# Interface Mutations in a Minibinder Against a CaMKII Association-Domain Protein

The target is the calcium/calmodulin-dependent protein kinase II (CaMKII) association-domain-containing protein from Deferribacterales.

Target sequence: MNEKSLWKFLEKHLNAIYSGDFKTYEETSHKDLTLYEWFVAPHRIEGLSFHKFMMENNWASTHDGFNIHLTNKKAQVYNDTAILTYTLIISYKNEGKIEHKVVNETRVVIKFGNTLKVVHVHKSPGK

Starting minibinder sequence: MDPDRKVTPEERREIREFLRAVPGYRVFRTLNPNVLLVFVKHLKKKGKTPEAFIRWAKENLPDFLRQYQ

The two are predicted to dock like this:
Amino acid sequence: MNEKSLWKFLEKHLNAIYSGDFKTYEETSHKDLTLYEWFVAPHRIEGLSFHKFMMENNWASTHDGFNIHLTNKKAQVYNDTAILTYTLIISYKNEGKIEHKVVNETRVVIKFGNTLKVVHVHKSPGK
Amino acid sequence: MDPDRKVTPEERREIREFLRAVPGYRVFRTLNPNVLLVFVKHLKKKGKTPEAFIRWAKENLPDFLRQYQ
Repeated sequence: MNEKSLWKFLEKHLNAIYSGDFKTYEETSHKDLTLYEWFVAPHRIEGLSFHKFMMENNWASTHDGFNIHLTNKKAQVYNDTAILTYTLIISYKNEGKIEHKVVNETRVVIKFGNTLKVVHVHKSPGK
Repeated sequence: MDPDRKVTPEERREIREFLRAVPGYRVFRTLNPNVLLVFVKHLKKKGKTPEAFIRWAKENLPDFLRQYQ
């Protein structure tokens, strides 16, 4: 795995989330996905199916325009496993105003054959 | 979706009705109210009984439902 392709993969995955492209989200995620998202629940959520359901019901979608910026990027690569850490800045329209969210994220990516999949996500507030 | 949005009185009533209908699934009580409303609206949109909703959730969200026994 090279770092350039990992960041390209991550951007594909993130754009799928915020554009409501649940097919691409599912293809880039492992079915056993686990997540810590403080704004969802105080505990780990287990299974891709939860977030697939949420995406199918427009939980994260910002179709009216969004922009994603990644900063403080670091890739730690160990054979077929990569730990991607970064600060995500999301800009989007909400009721005619531009709003920003800043989130520190960890996503663990594993190569299965010729396919990359996200297997774990941890989020914490960026501000 | 704004996780800090204050749910309306009507939405709060709907959440209470939903939680009373699925008492054996404590994991729903752990969710942010705005997240929980996604499930509440799904149940209402489908016109399902609580029993039909639970059958659906067992088929579609098995890992999530198992987390809190």

All structures and effects on binding described here are predicted by computation, and none has been measured.

## 1. Y68R

The starting design is the first reference. Y68R replaces a binder loop tyrosine that rests against target H43. The modelled interface deteriorates, and the mutation is dropped. The arginine finds no steady partner, and binder F64 loses its backbone hydrogen bond with target E46. In this background, the aromatic ring may help hold the binder's tail in place.

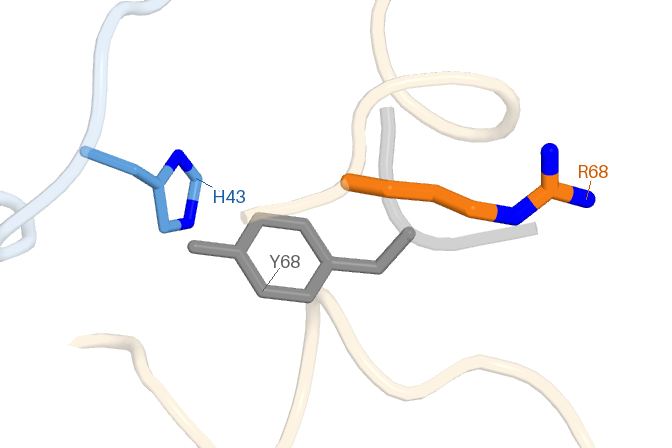
Y68R beside target H43, with the old side chain in gray, the new one in orange and the target in blue. Each close-up shows one of several predicted models, with close polar atoms joined by dashes; only those that persist from model to model count as bonds in the text.

## 2. N34L

Binder N34, in helix 3, only grazes target W59. With N34L, the modelled interface is essentially unchanged, so the reference stands. The leucine lies against W59, as binder V38 now does too, but this added hydrophobic contact brings no clear predicted benefit.

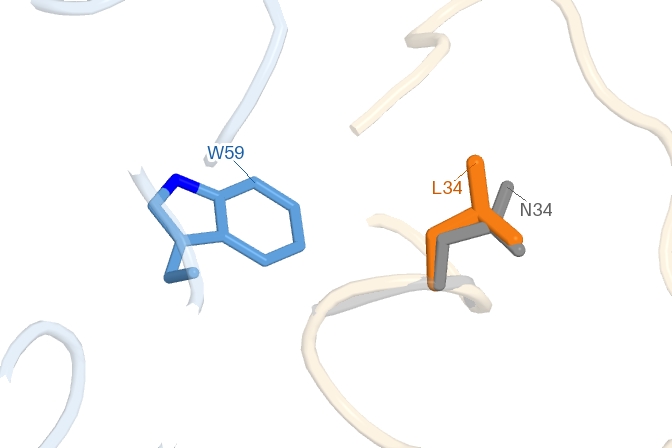
N34L next to target W59.

## 3. T30S+N60M+L61F

Binder T30 touches and hydrogen-bonds to target H43, while N60 bonds through its backbone to target S49 and L61 leans on that same serine. The triple mutant is less likely to bind, by the model, and is set aside. Both hydrogen bonds survive, S30 meets target P42, and F61 spreads across target S49, F50 and F53. However, packing between position 30 and H43 disappears, as does binder F64's backbone bond with target E46. No single mutation can be blamed.

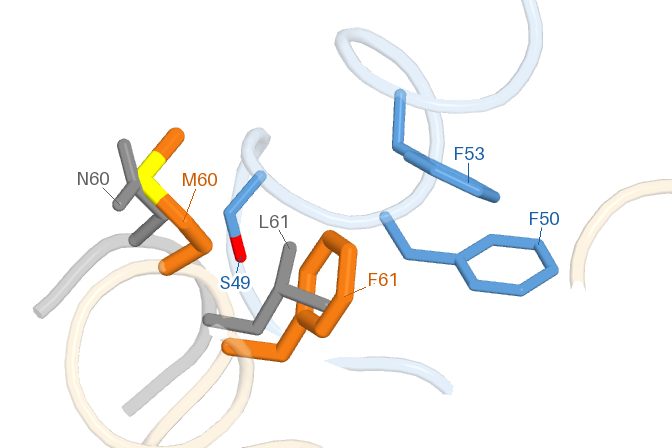
L61F and N60M with target S49, F50 and F53.

## 4. Q67H

This trial replaces a binder loop glutamine that hydrogen-bonds to the backbone of target R44 and E46 and lies along I45 and E46. The modelled interface deteriorates, so Q67 stays. Histidine only brushes R44 and E46, and binder T30 loses its hydrogen bond to target H43. Glutamine's flexible amide probably matches the exposed backbone in a way that a rigid ring cannot.

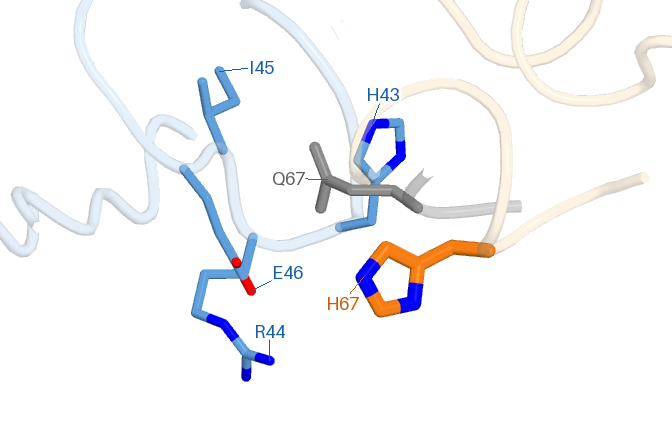
Q67H alongside target H43, R44, I45 and E46.

## 5. W56A

W56A removes a large ring in binder helix 4 that sits against target F53. By the model, binding becomes less likely, and the tryptophan is retained. Alanine makes no lasting target contact, and binder N60 loses its backbone bond to target S49. The tryptophan may both cover F53 and position the end of its own helix.

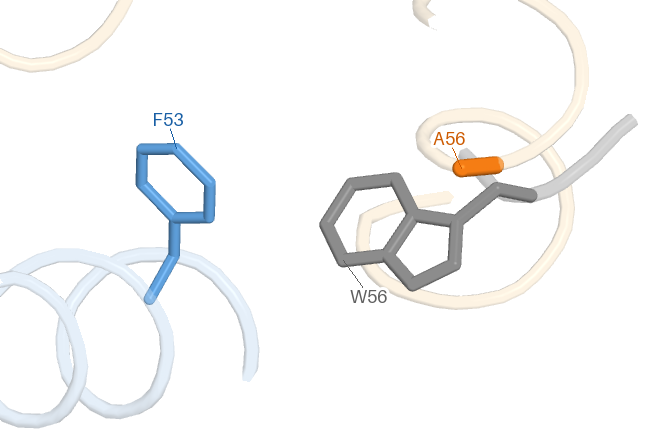
W56A opposite target F53.

## 6. D2E+F39I+F64W

Binder D2 lightly touches target K101, and binder F39 contacts target F50 and F53. Binder F64 meets target I45 and F50 and shares a backbone hydrogen bond with E46. Mutating all three makes the modelled interface deteriorate sharply, and the set is discarded. E2 remains marginal, I39 loses target F50, and W64 keeps only F50. The phenylalanines plausibly fit this hydrophobic patch better than a branched chain or a larger ring, although their effects are not separated.

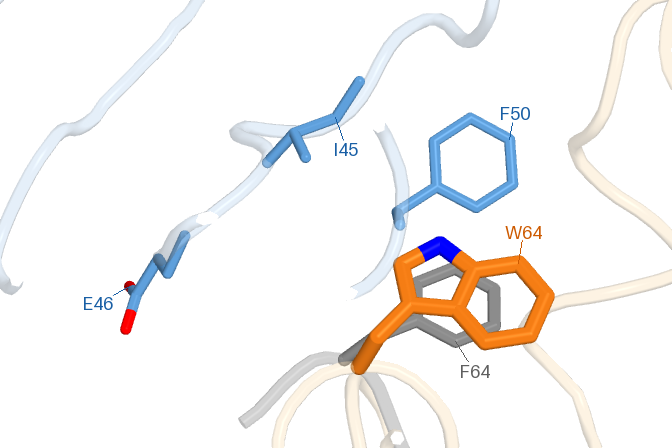
F64W with target I45, E46 and F50.

## 7. L61M

L61M alters the binder loop residue that leans on target S49. The modelled interface improves, and this design becomes the reference. Methionine reaches target F53, which the binder's own F53 now also contacts. Binder V38 gains target W59, and binder H42 gains target N57. A flexible, unbranched chain may let the helices settle around target F53. Merely reaching that ring may not suffice, since F61 did so in trial 3, albeit alongside other mutations.

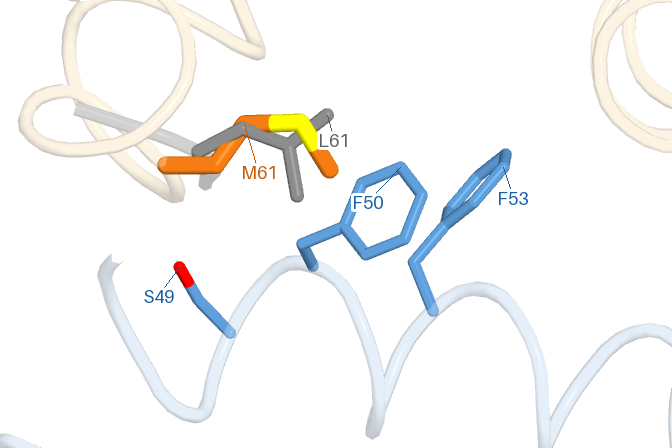
L61M near target S49, F50 and F53.

## 8. H42G

In the new reference, H42 of binder helix 3 lies against target F53 and N57 and hydrogen-bonds to N57. Removing its side chain leaves a design far less likely to bind, by the model, and the reference holds. Glycine keeps only a faint contact with N57. Lost packing and hydrogen bonding are the likely causes, perhaps compounded by glycine's tendency to loosen helices.

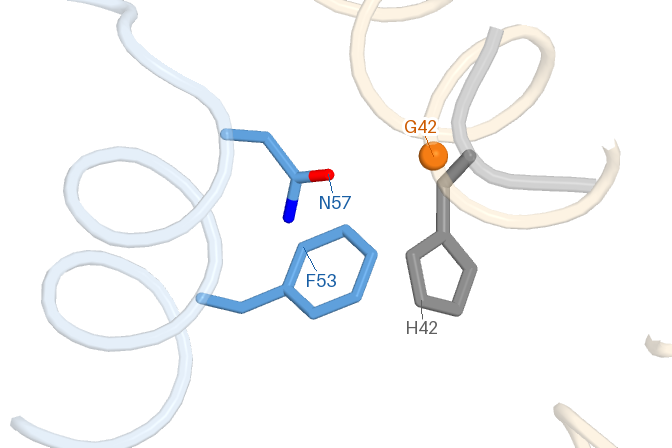
H42G facing target F53 and N57.

## 9. M1Q+P3H+Y68R

These mutations span both ends of the binder, where M1 contacts target W59, P3 contacts target F39 and Y68 contacts target H43. The combination is more likely to bind, by the model, and all three join L61M in the reference. Q1 only skims the surface, H3 lies against both target F39 and W59, and R68 now holds contact with H43. Because Y68R alone was unfavorable in trial 1, the broader contact of H3 is a plausible explanation, but no variant isolates it.

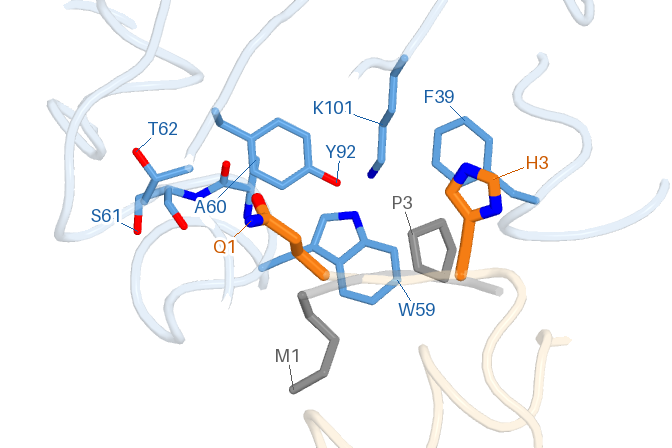
M1Q and P3H with target residues including F39, W59, Y92 and K101.

## 10. H42A

H42A shortens the binder histidine that contacts target F53 and hydrogen-bonds to target N57. The modelled interface deteriorates, and histidine is kept. Alanine scarcely reaches either residue. The penalty is smaller than with glycine, which suggests that a helix-friendly residue helps but cannot replace histidine's interactions.

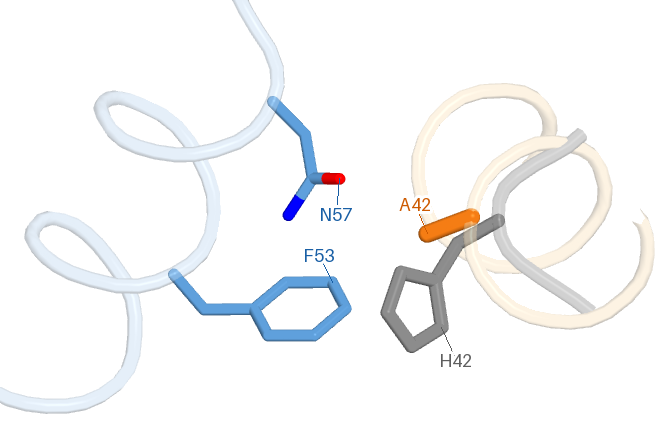
H42A facing target F53 and N57.

## 11. D2S+T30E+V38L

Binder D2 now has no steady partner, T30 hydrogen-bonds to target H43, and V38 nestles among target M54, N57 and W59. Together, the mutations cause a large deterioration in the modelled interface, and none is adopted. S2 remains unengaged and E30 preserves the H43 contacts, whereas L38 loses N57. This hints at a poor fit for leucine, although the trial cannot apportion the loss.

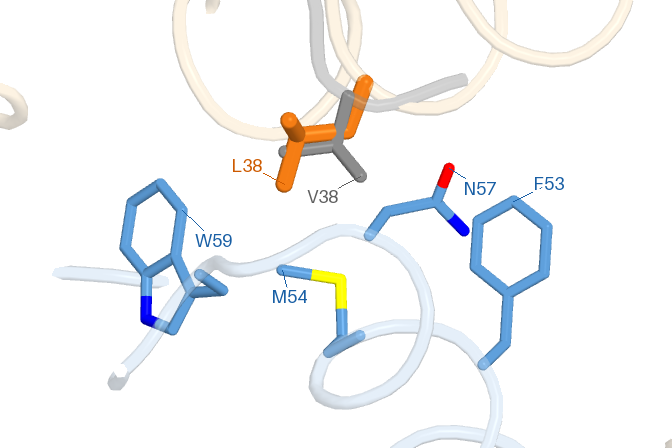
V38L among target F53, M54, N57 and W59.

## 12. V38L+K41R+K45R

The binder valine touching target M54, N57 and W59 is mutated here with two helix 3 lysines that lack stable target contacts. By the model, the result is much less likely to bind, leaving the reference in place. Neither arginine engages the target, and L38 only grazes M54 and W59. Binder V35 also loses target M54, and binder R68 loses target H43. Suspicion falls on V38L, the mutation shared with trial 11.

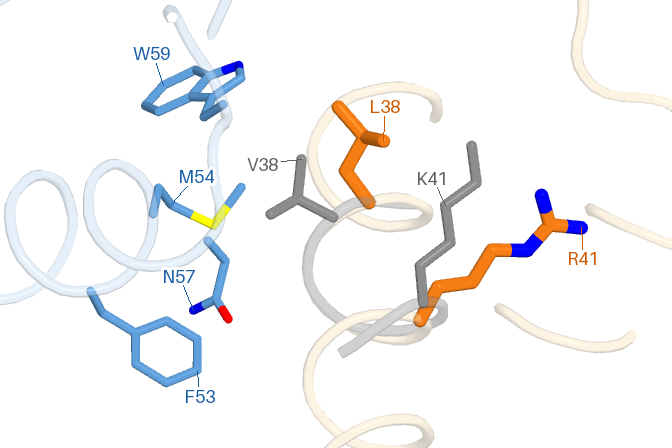
V38L and K41R with target F53, M54, N57 and W59.

## 13. K58E

K58E reverses a charge in binder helix 4, at a position with no steady target contact. The design is about as likely to bind as the reference, by the model, and is not carried forward. Glutamate is equally unengaged, which probably explains why the charge matters little.

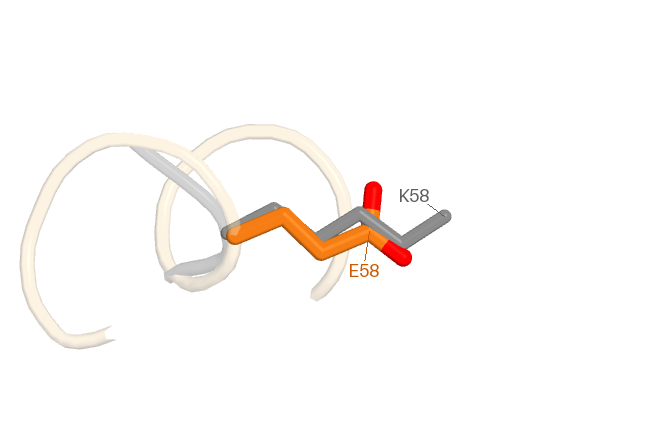
K58E, with no target residue near enough to be drawn.

## 14. V38L

V38L now appears alone, at the binder position contacting target M54, N57 and W59. The modelled interface deteriorates severely, so valine remains. Leucine retains only W59. This mutation is thus sufficient for a loss like those in trials 11 and 12. The site appears to need a compact side chain, and leucine's extra length may prevent helix 3 from seating closely.

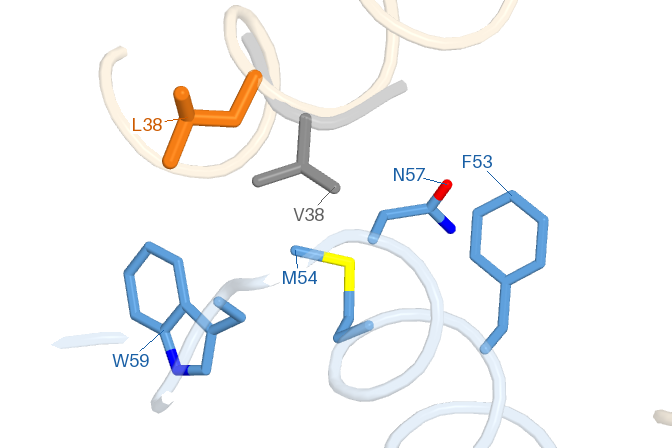
V38L alone, with target F53, M54, N57 and W59.

## 15. D2S+T30E+K41R

Of these binder positions, only T30 steadily contacts the target, touching and hydrogen-bonding to H43. The mutant is less likely to bind, by the model, and is rejected. E30 keeps both interactions and adds target P42, while S2 and R41 remain free. Binder H42 loses its packing against target N57, but the contacts do not reveal which mutation is responsible.

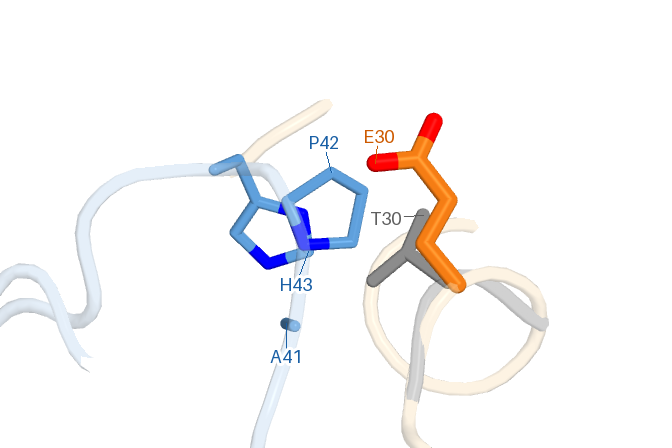
T30E beside target A41, P42 and H43.

## 16. H3V+H42M+N60H

Binder H3 contacts target F39 and W59, H42 engages target F53 and N57, and N60 makes a backbone hydrogen bond to target S49. With all three replaced, the modelled interface deteriorates greatly, and the reference is unchanged. V3 and M42 keep their packing partners, but the hydrogen bonds to N57 and S49 vanish. Those polar losses may explain the result, consistent with the earlier H42 variants, though neither is isolated here.

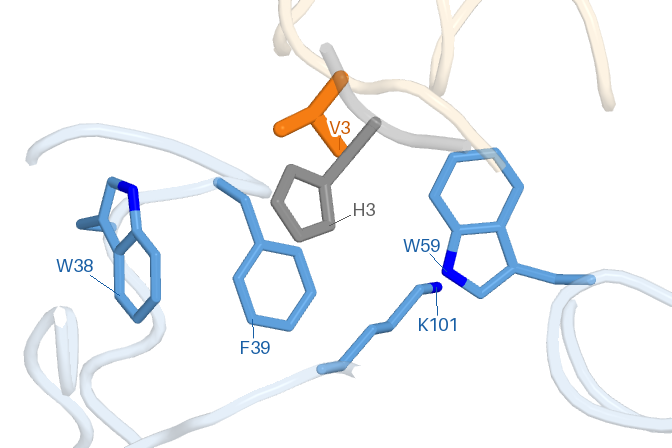
H3V with target W38, F39, W59 and K101.

## 17. Q1L

Binder Q1 loosely brushes target W59 through T62, as well as Y92 and K101. Q1L leaves the predicted likelihood of binding about level, and glutamine stays. Leucine settles against target Y18, T62 and Y92 and forms a backbone hydrogen bond with W59. These added contacts do not explain the neutral result, though ordering a mobile terminus might offset their benefit.

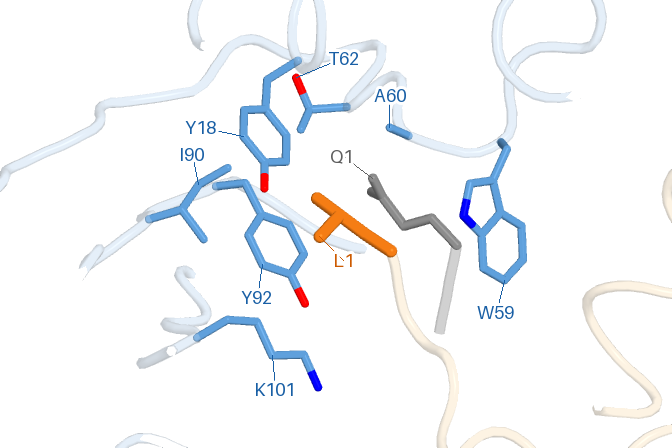
Q1L among target residues including Y18, W59, T62 and Y92.

## 18. N34Q+D63Q+Q67Y

Binder N34 grazes target W59, and D63 touches target E46 while lying near the like-charged target D32. Binder Q67 hydrogen-bonds to the backbone of target R44 and E46. By the model, the triple mutant is far less likely to bind, and it is not kept. Q34 stays marginal, and Q63 removes the charge conflict and meets target I45, but Y67 loses all steady contact. Binder F64 also loses I45 and its backbone bond with E46. As in trial 4, removing Q67's hydrogen bonds is a likely cause, and it could mask any benefit from D63Q.

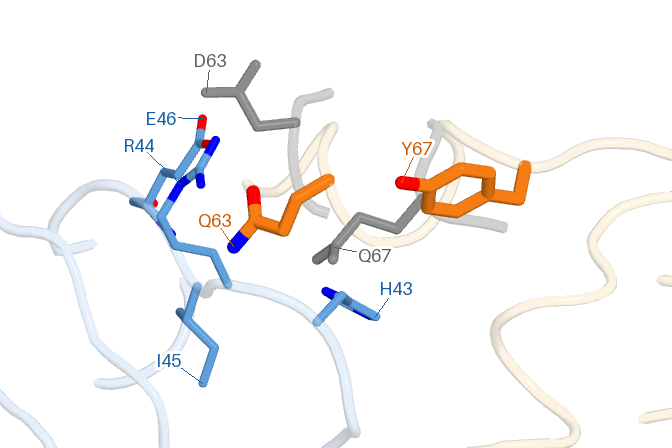
Q67Y and D63Q with target H43, R44, I45 and E46, the old binder superimposed on the new pose.

## The best design and what the target favors

The best design is the reference from trial 9, which carries M1Q+P3H+L61M+Y68R. By the model, it is far more likely to bind than the starting design, and its interface is predicted with confidence.

Final sequence: QDHDRKVTPEERREIREFLRAVPGYRVFRTLNPNVLLVFVKHLKKKGKTPEAFIRWAKENMPDFLRQRQ

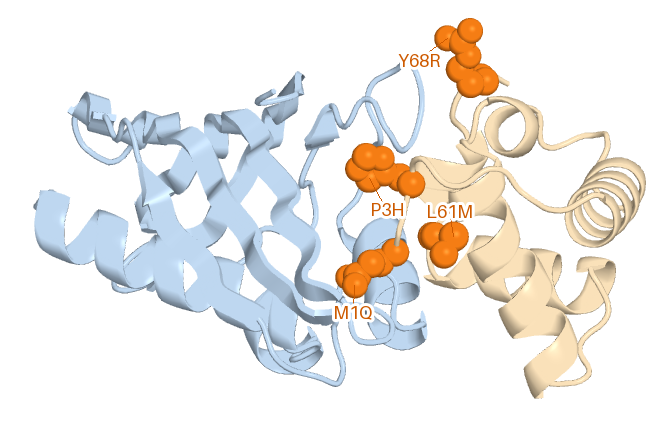
The whole final complex, with the target in pale blue, the binder in pale orange and side chains that differ from the start as orange spheres.

The predictions favor a closely fitted hydrophobic surface over target F50, F53, M54 and W59. On the binder, this means a compact valine at position 38, a large aromatic ring at 56 and a flexible methionine at 61. Phenylalanines at 39 and 64 also appear preferable, although they were only changed together. Binder H3 extends the interface over target F39 and W59, but its support comes only from the combination with Q1 and R68.

Around this core, the predictions favor well-placed polar groups: binder H42 bonding to target N57, and binder Q67 bonding to the backbone of target R44 and E46. Binder T30 adds a hydrogen bond to target H43, while binder N32 and V35 contact target V40 but remain untested.

The changes to avoid are lengthening binder V38 to leucine, truncating H42 or W56, and putting a ring in place of Q67. Extra hydrophobic contact at binder positions 1 and 34 brings no clear predicted gain, suggesting that this target rewards side-chain fit and preserved hydrogen bonds more than added contact alone.